Designing a minibinder for a bacterial DUF3224 domain-containing protein

Target, the DUF3224 protein: MAAPASEPPPPSTPTTAAVTQDRTARGVFELRLTAQPPQAGEAPAQPARTLIHKQFRGDLDASSAGQMLSFRSATPGSAGYVAMERVEGRLAGRSGSFALMHLGEMTRGAPRLSVRVVPDSGTGELSGLSGDMTIEARDGQHVYVFTYRLPGE

Starting binder, 63 residues: QFPNFTFNFSGMSPEDFQEFLQEFLKRFREENRDDDDDDDDDEREAEAFAELLILAYEFSPMI

Here is the predicted structure of the unmutated complex.
């Protein structure tokens, strides 16, 4: 049998403070993009640089500021971006700040996105925060789902 | 240097974006029209700005 009928008793109680459980924060955000065109005479228009500002609402009640670099290839619908943004406010009532890093891809129209907490970027009540975020556009709104972890939770 | 321009593309259809882009570039060219002798530099800047805006629009749903 691949699984025994019972398991042995656990060893002496381990410290449960080392167990970190996933939490979910949900909501929407407003996005504002600020163009940063190259100066006159600069050779490549790409990578393009764009400033990002967000107002998160919902379980994450915060604002953010960041920057994006992006590049479009010669193939229609194919492009990539990277971004960094600093988020400041409240996450499920906990005050602090953290940073998110983005890697986004479009391959002939098909999107792929990774958004993750920059390691050890949490401050205040968010110290030790880790996690990842999904983002979808729905009915003209950005909808996020932030899966996160805090130490001893 | 050019002023920063802030955009919100949420819910904007491709057709509405094309109209926005054309109007934006028309105004951009008009505002920069007599700044110097080199109109080719102004057109290259407008084209670079258009590429930036297209990228921002295309990625807007996932940023």
């Amino acid at each position: 049998m691949a699984a025994p009928a019972s398991e042995p008793p656990p060893p002496s109680t381990p410290t449960t403070a080392a167990v970190t459980q996933d939490r979910t924060a949900r909501g929407v955000f407003e996005l504002r993009l600020t163009a940063q065109p190259p100066q006159a005479g600069e050779a490549p228009a790409q990578p393009a640089r764009t400033l990002i500002h967000k107002q998160f609402r919902g379980d994450l009640d915060a604002s953010s500021a960041g920057q994006m670099l992006s590049f479009r290839s010669a193939t229609p619908g194919s492009a990539g971006y990277v971004a960094m943004e600093r988020v400041e406010g409240r996450l499920a009532g906990r005050s602090g700040s953290f940073a998110l890093m983005h890697l986004g891809e479009m391959t002939r129209g098909a999107p792929r996105l990774s958004v993750r907490v920059v390691p050890d970027s949490g401050t205040g009540e968010l110290s030790g925060l880790s996690g990842d975020m999904t983002i979808e556009a729905r009915d003209g709104q950005h909808v996020y789902v932030f899966t996160y972890r805090l130490p001893g939770e | 240097q050019f002023p920063n321009f802030t955009f919100n593309f949420s819910g904007m259809s491709p057709e509405d974006f094309q109209e926005f882009l054309q109007e934006f570039l028309k105004r951009f060219r008009e505002e920069n029209r007599d700044d110097d002798d080199d109109d080719d530099d102004d057109e290259r800047e407008a084209e670079a700005f258009a590429e930036l805006l297209i990228l921002a629009y295309e990625f807007s749903p996932m940023i």

The site lay across the target's β-strands and an adjoining loop, Q36 to A40. The binder's short strand, F5 to F7, paired backbone to backbone with target L33 and A35. Its second helix ran from that loop, past target R72, to a largely hydrophobic patch around target M68 and Y81. All structures and outcomes here were computed rather than measured, and real binding may differ.

Design 1. The N4Y+I63L substitutions were predicted to enhance affinity for the target. Binder Y4 kept the contact with target T34 and lay against Q36, where asparagine had made a hydrogen bond. At the binder's C-terminus, L63 exchanged target I52 for L33 while keeping L31, M68, Y81 and a backbone hydrogen bond to K54. Either the broad ring or the differently branched side chain may have fitted better. The pair went forward as the template, the best design so far.

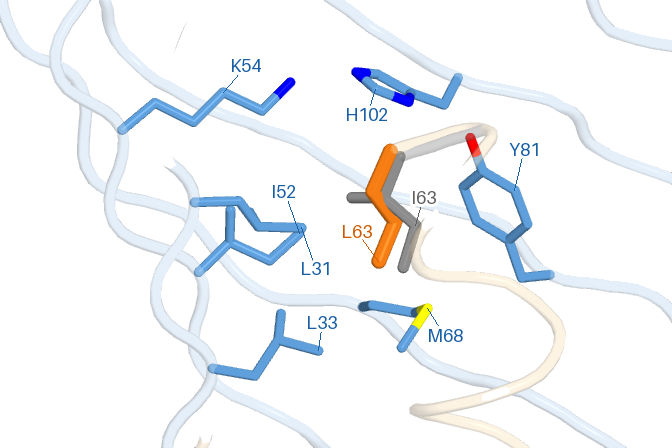
I63L among target L31, L33, I52, M68 and Y81, with the old side chain in gray, the new in orange and target residues in blue. In every panel, a dashed line is a polar contact in that particular model; the text counts only contacts that most of the models share.

Design 2. As I read the prediction, G11L was a loss for binding. Glycine had only grazed target G140, whereas leucine reached A137, G140, Q141 and H142. Elsewhere, binder F2 left target Q39 and binder E45 left target A40. The binder's loop may have needed glycine's flexibility more than added contact.

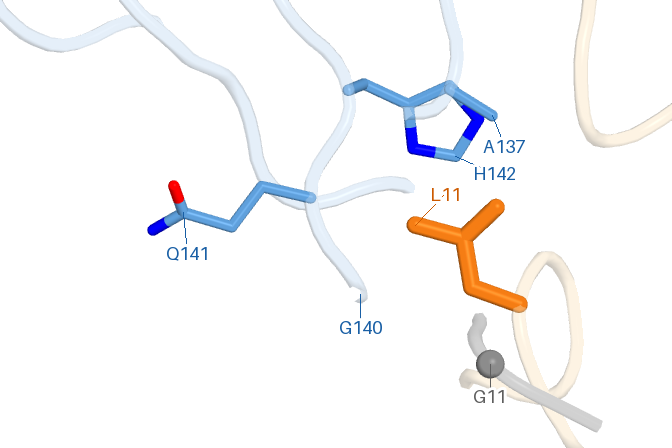
G11L beside target A137, G140, Q141 and H142.

Design 3. The F7W variant, built from the template, was modelled as neither a stronger nor a weaker binder. Tryptophan kept the backbone hydrogen bond to target L33 and laid its larger ring against L33 and A35. There was evidently room for it, but no clear reward, and F7 stayed.

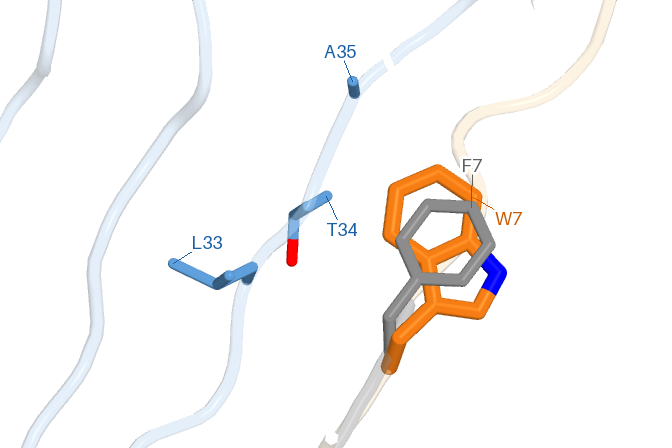
F7W with target L33, T34 and A35.

Design 4. When F28Y+A48G was introduced, the predicted complex was about as tight as before. Binder Y28 met target P37 as phenylalanine had, while G48 lacked the methyl group that had touched target P38 and A45. New contacts, including binder F49 against target P38, may have compensated. Neither substitution was kept.

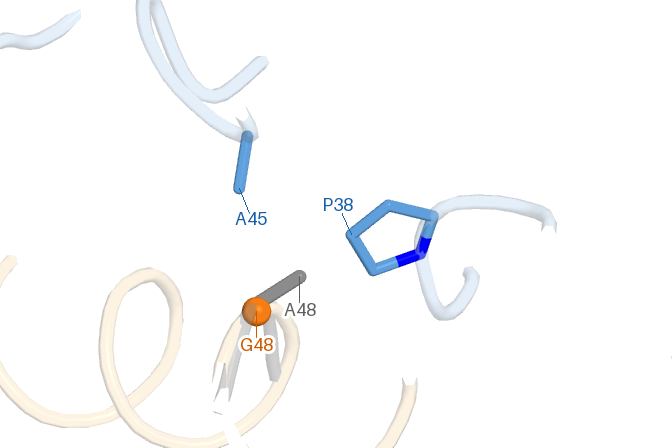
A48G near target P38 and A45.

Design 5. Adding F59L to the binder was expected to make binding tighter. Phenylalanine had spread across target S70, A79, G80, Y81 and M106, yet leucine rested only against Y81. Nearby, the backbone of binder M62 regained a hydrogen bond to target Y81 that had disappeared in design 1. Perhaps the smaller side chain let the end of the helix seat more comfortably. This became the template.

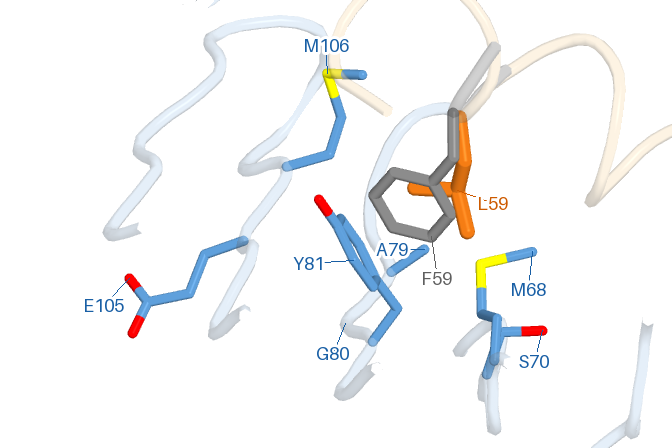
F59L with target M68, S70, A79, Y81 and M106.

Design 6. As a result of N8E, predicted affinity was lost. Asparagine had scarcely met target L31 and R32, and glutamate formed a salt bridge with R32. However, hydrogen bonds from binder F2 to target Q36 and binder E45 to target A40 disappeared, as did the contact of binder F28 with target P37. The new charge pair apparently could not repay a looser hold on that loop.

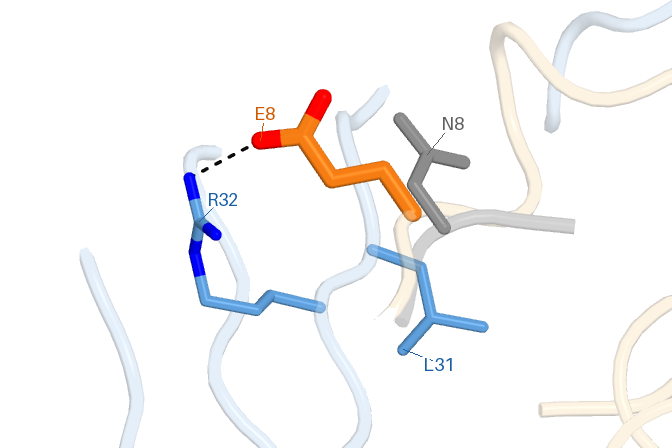
N8E beside target L31 and R32.

Design 7. The L59K substitution sharply reduced predicted affinity. Leucine had leaned against target Y81, but the lysine variant could not be placed reliably, leaving no new contacts to interpret. One plausible cause was the cost of stripping water from a charged group in a hydrophobic patch.

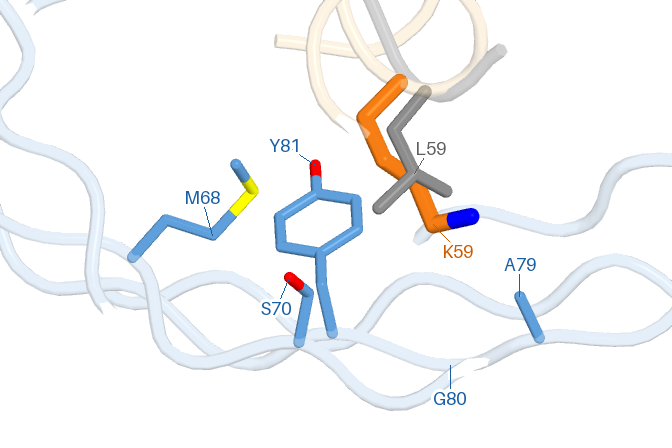
L59K with target M68, S70, A79, G80 and Y81.

Design 8. On my reading, Y4P was a computed loss for binding. Tyrosine had touched target T34, Q36 and L51 in this template, and proline kept only Q36. Binder F2 also lost its hydrogen bond to target Q36, and binder F28 left target P37. Proline's smaller surface and constrained backbone probably both suited the approach to the strand poorly.

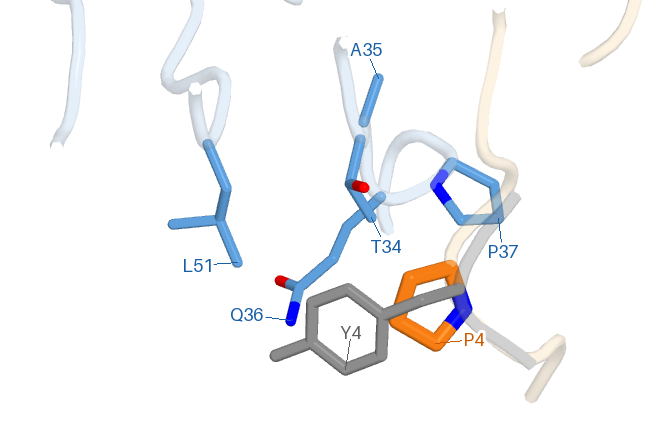
Y4P among target T34, Q36, P37 and L51.

Design 9. Built from the template, the F5Y+L59G variant was by far the weaker binder in the prediction. Binder F5 had paired with the backbone of target A35 and touched P37, whereas Y5 hardly engaged the target. G59 gave up leucine's packing against target Y81. A poorly accommodated hydroxyl or a helix-loosening glycine could each have contributed, and their shares could not be separated.

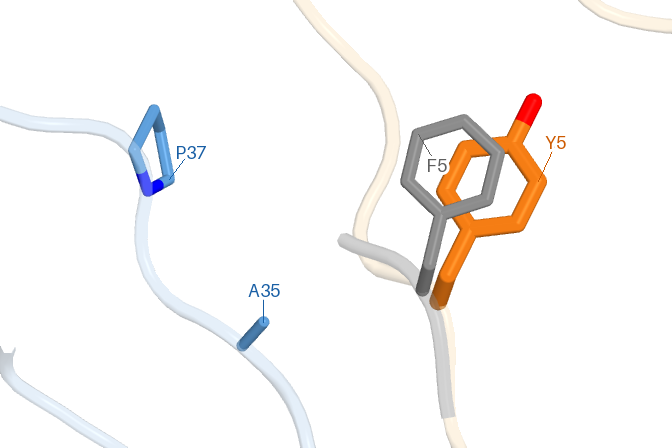
F5Y beside target A35 and P37.

Design 10. With F2V+F7R introduced, the modelled complex was much weaker. Binder V2 still touched target P37 but lost the backbone hydrogen bond to Q36, while R7 kept its pairing with target L33. Binder F5 and E45 also let go of target P37 and A40, respectively. Losing either aromatic ring, or placing a charge near hydrophobic target L33, might have been responsible.

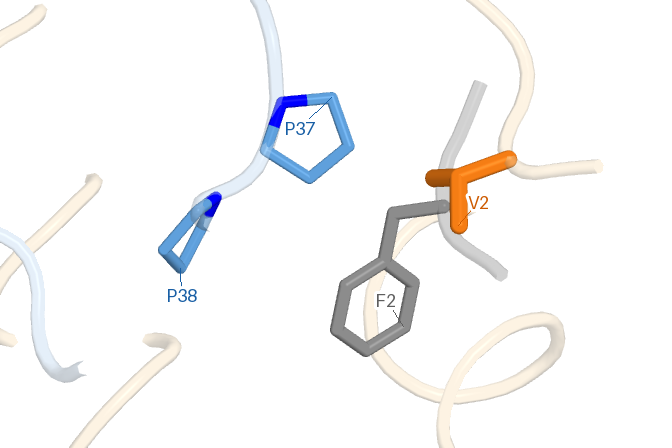
F2V near target P37 and P38.

Design 11. Putting F5L into the binder was expected to weaken binding. Leucine preserved the backbone hydrogen bond to target A35 but no longer reached P37, and binder F2, F28 and E45 lost contacts with the same target loop. Aromatic rings stack well against proline, which suggested that F5 had helped hold this region together.

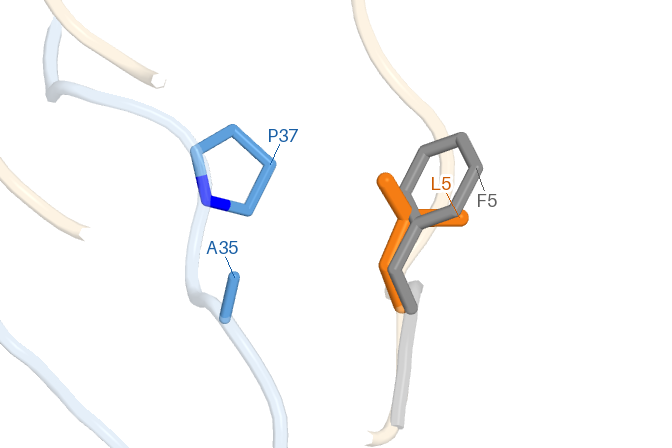
F5L beside target A35 and P37.

Design 12. As a result of S10V+L59Y, a great deal of predicted affinity was lost. Binder S10 had only skimmed target G140 and H142, and L59 had contacted target Y81. No dependable arrangement emerged for the variant, so contacts could not explain the drop. A bulky ring at 59 was a reasonable suspect after design 5, but valine could not be excluded.

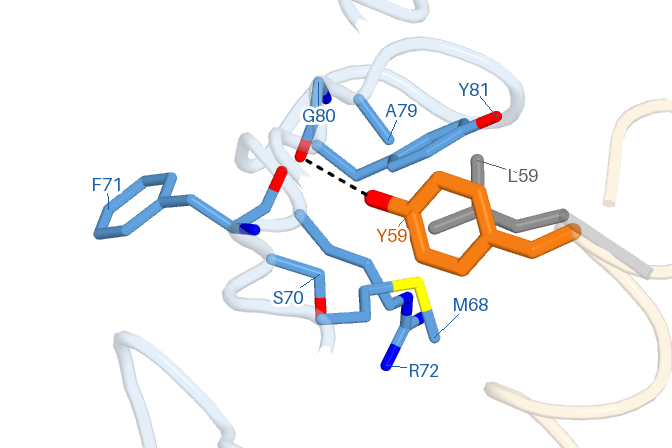
L59Y with target M68, S70, R72, A79 and Y81.

Design 13. The N8Y substitution greatly reduced computed affinity. Like asparagine, tyrosine made little contact with target L31 and R32. Binder G11 gained a backbone hydrogen bond with target G140, but binder F2 lost its bond to target Q36, and binder F5 and F28 left target P37. Together with N8E, this suggested that asparagine supported a backbone shape needed to position the binder's N-terminal segment.

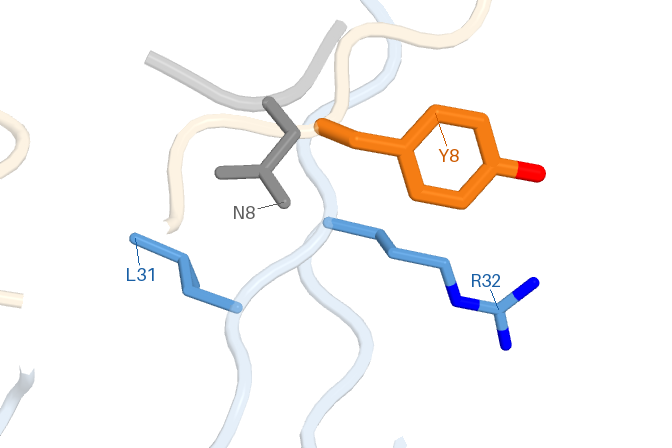
N8Y beside target L31 and R32.

Design 14. The way I saw the prediction, E58D was a non-event for binding. Glutamate had been at the fringe of target R72 and M106, and the shorter aspartate formed a salt bridge with R72. Surface charge pairs compete with water, which may be why this one added so little. The template kept E58.

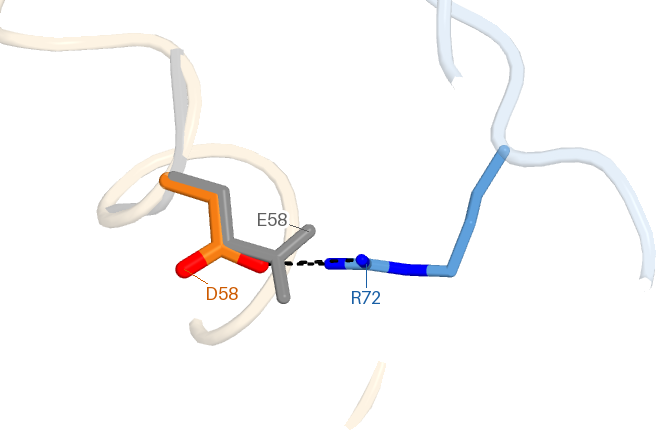
E58D with target R72.

Design 15. The E45Y variant was made from the template and was predicted to bind about equally well. Tyrosine stayed against target A40 but lacked glutamate's hydrogen bond to its backbone. That bond therefore seemed dispensable, at least with a ring covering the spot. The substitution was not carried forward.

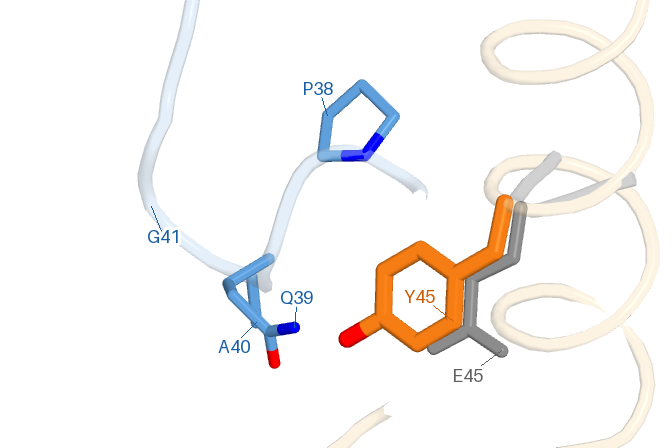
E45Y along target P38, Q39, A40 and G41.

Design 16. When A56M was introduced, the modelled complex was tighter. Alanine had hardly reached target L33, whereas methionine extended to L33, A35 and T50. Binder L59 also picked up target M68, although binder L52 left target A35. The long, flexible, nonpolar side chain probably filled a gap beside the paired strands. This became the template.

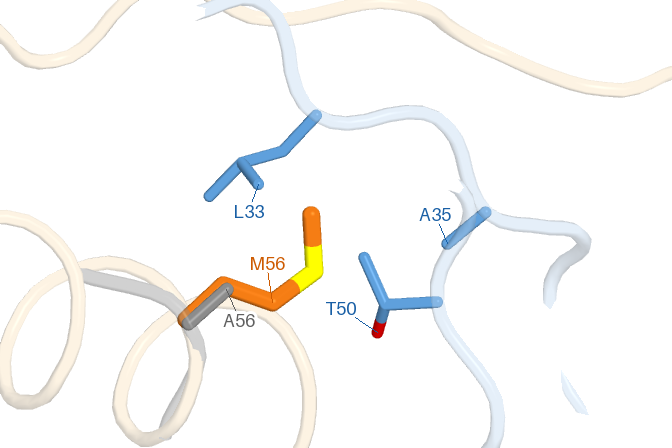
A56M among target L33, A35 and T50.

Design 17. Adding L59F to the binder was expected to make binding much weaker. The restored ring kept target M68 and Y81 and added S70, A79, G80 and M106. Farther away, binder F2 lost its hydrogen bond to target Q36, and binder F5 and F9 left target P37 and L33, respectively. As in design 5, the residue touching more fared worse, perhaps because its bulk shifted the rest of the binder. L59 stayed.

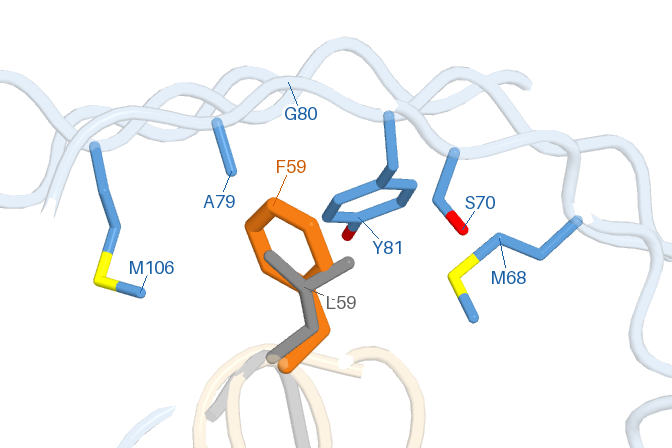
L59F with target M68, S70, A79, Y81 and M106.

The best overall was design 16, which carried N4Y+A56M+F59L+I63L. Its interface was modelled with confidence, and it was predicted to bind far better than the starting binder.

Final sequence: QFPYFTFNFSGMSPEDFQEFLQEFLKRFREENRDDDDDDDDDEREAEAFAELLILMYELSPML

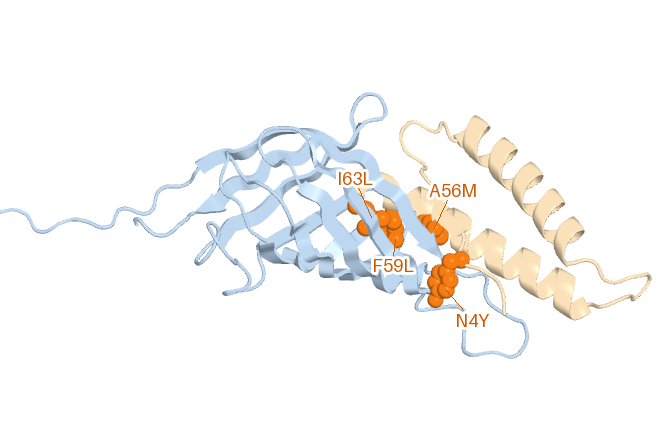
The whole final complex, with the target in pale blue, the binder in pale orange and the side chains of N4Y+A56M+F59L+I63L as orange spheres.

The predictions favored a binder whose strand paired with target L33 and A35, with aromatic side chains at binder positions 2, 5 and 28 gathered around target P37. Along the helix, they favored a long nonpolar residue at 56 to reach target L33, A35 and T50, and a medium-sized aliphatic one at 59 against target M68 and Y81. Binder L55, M62 and L63 extended the hydrophobic face, and acidic E51 and E58 both paired with target R72 in the final model. Binder Y4 and L63 were introduced only as a pair, so their separate benefits remained uncertain. The binder tolerated tryptophan at 7, tyrosine at 45 and aspartate at 58.

The predictions disfavored phenylalanine or lysine at binder position 59, proline at 4, leucine at 5 or 11, and glutamate or tyrosine in place of N8. Above all, they argued against gaining a local contact at the expense of the binder's wider hold on the target loop from Q36 to A40.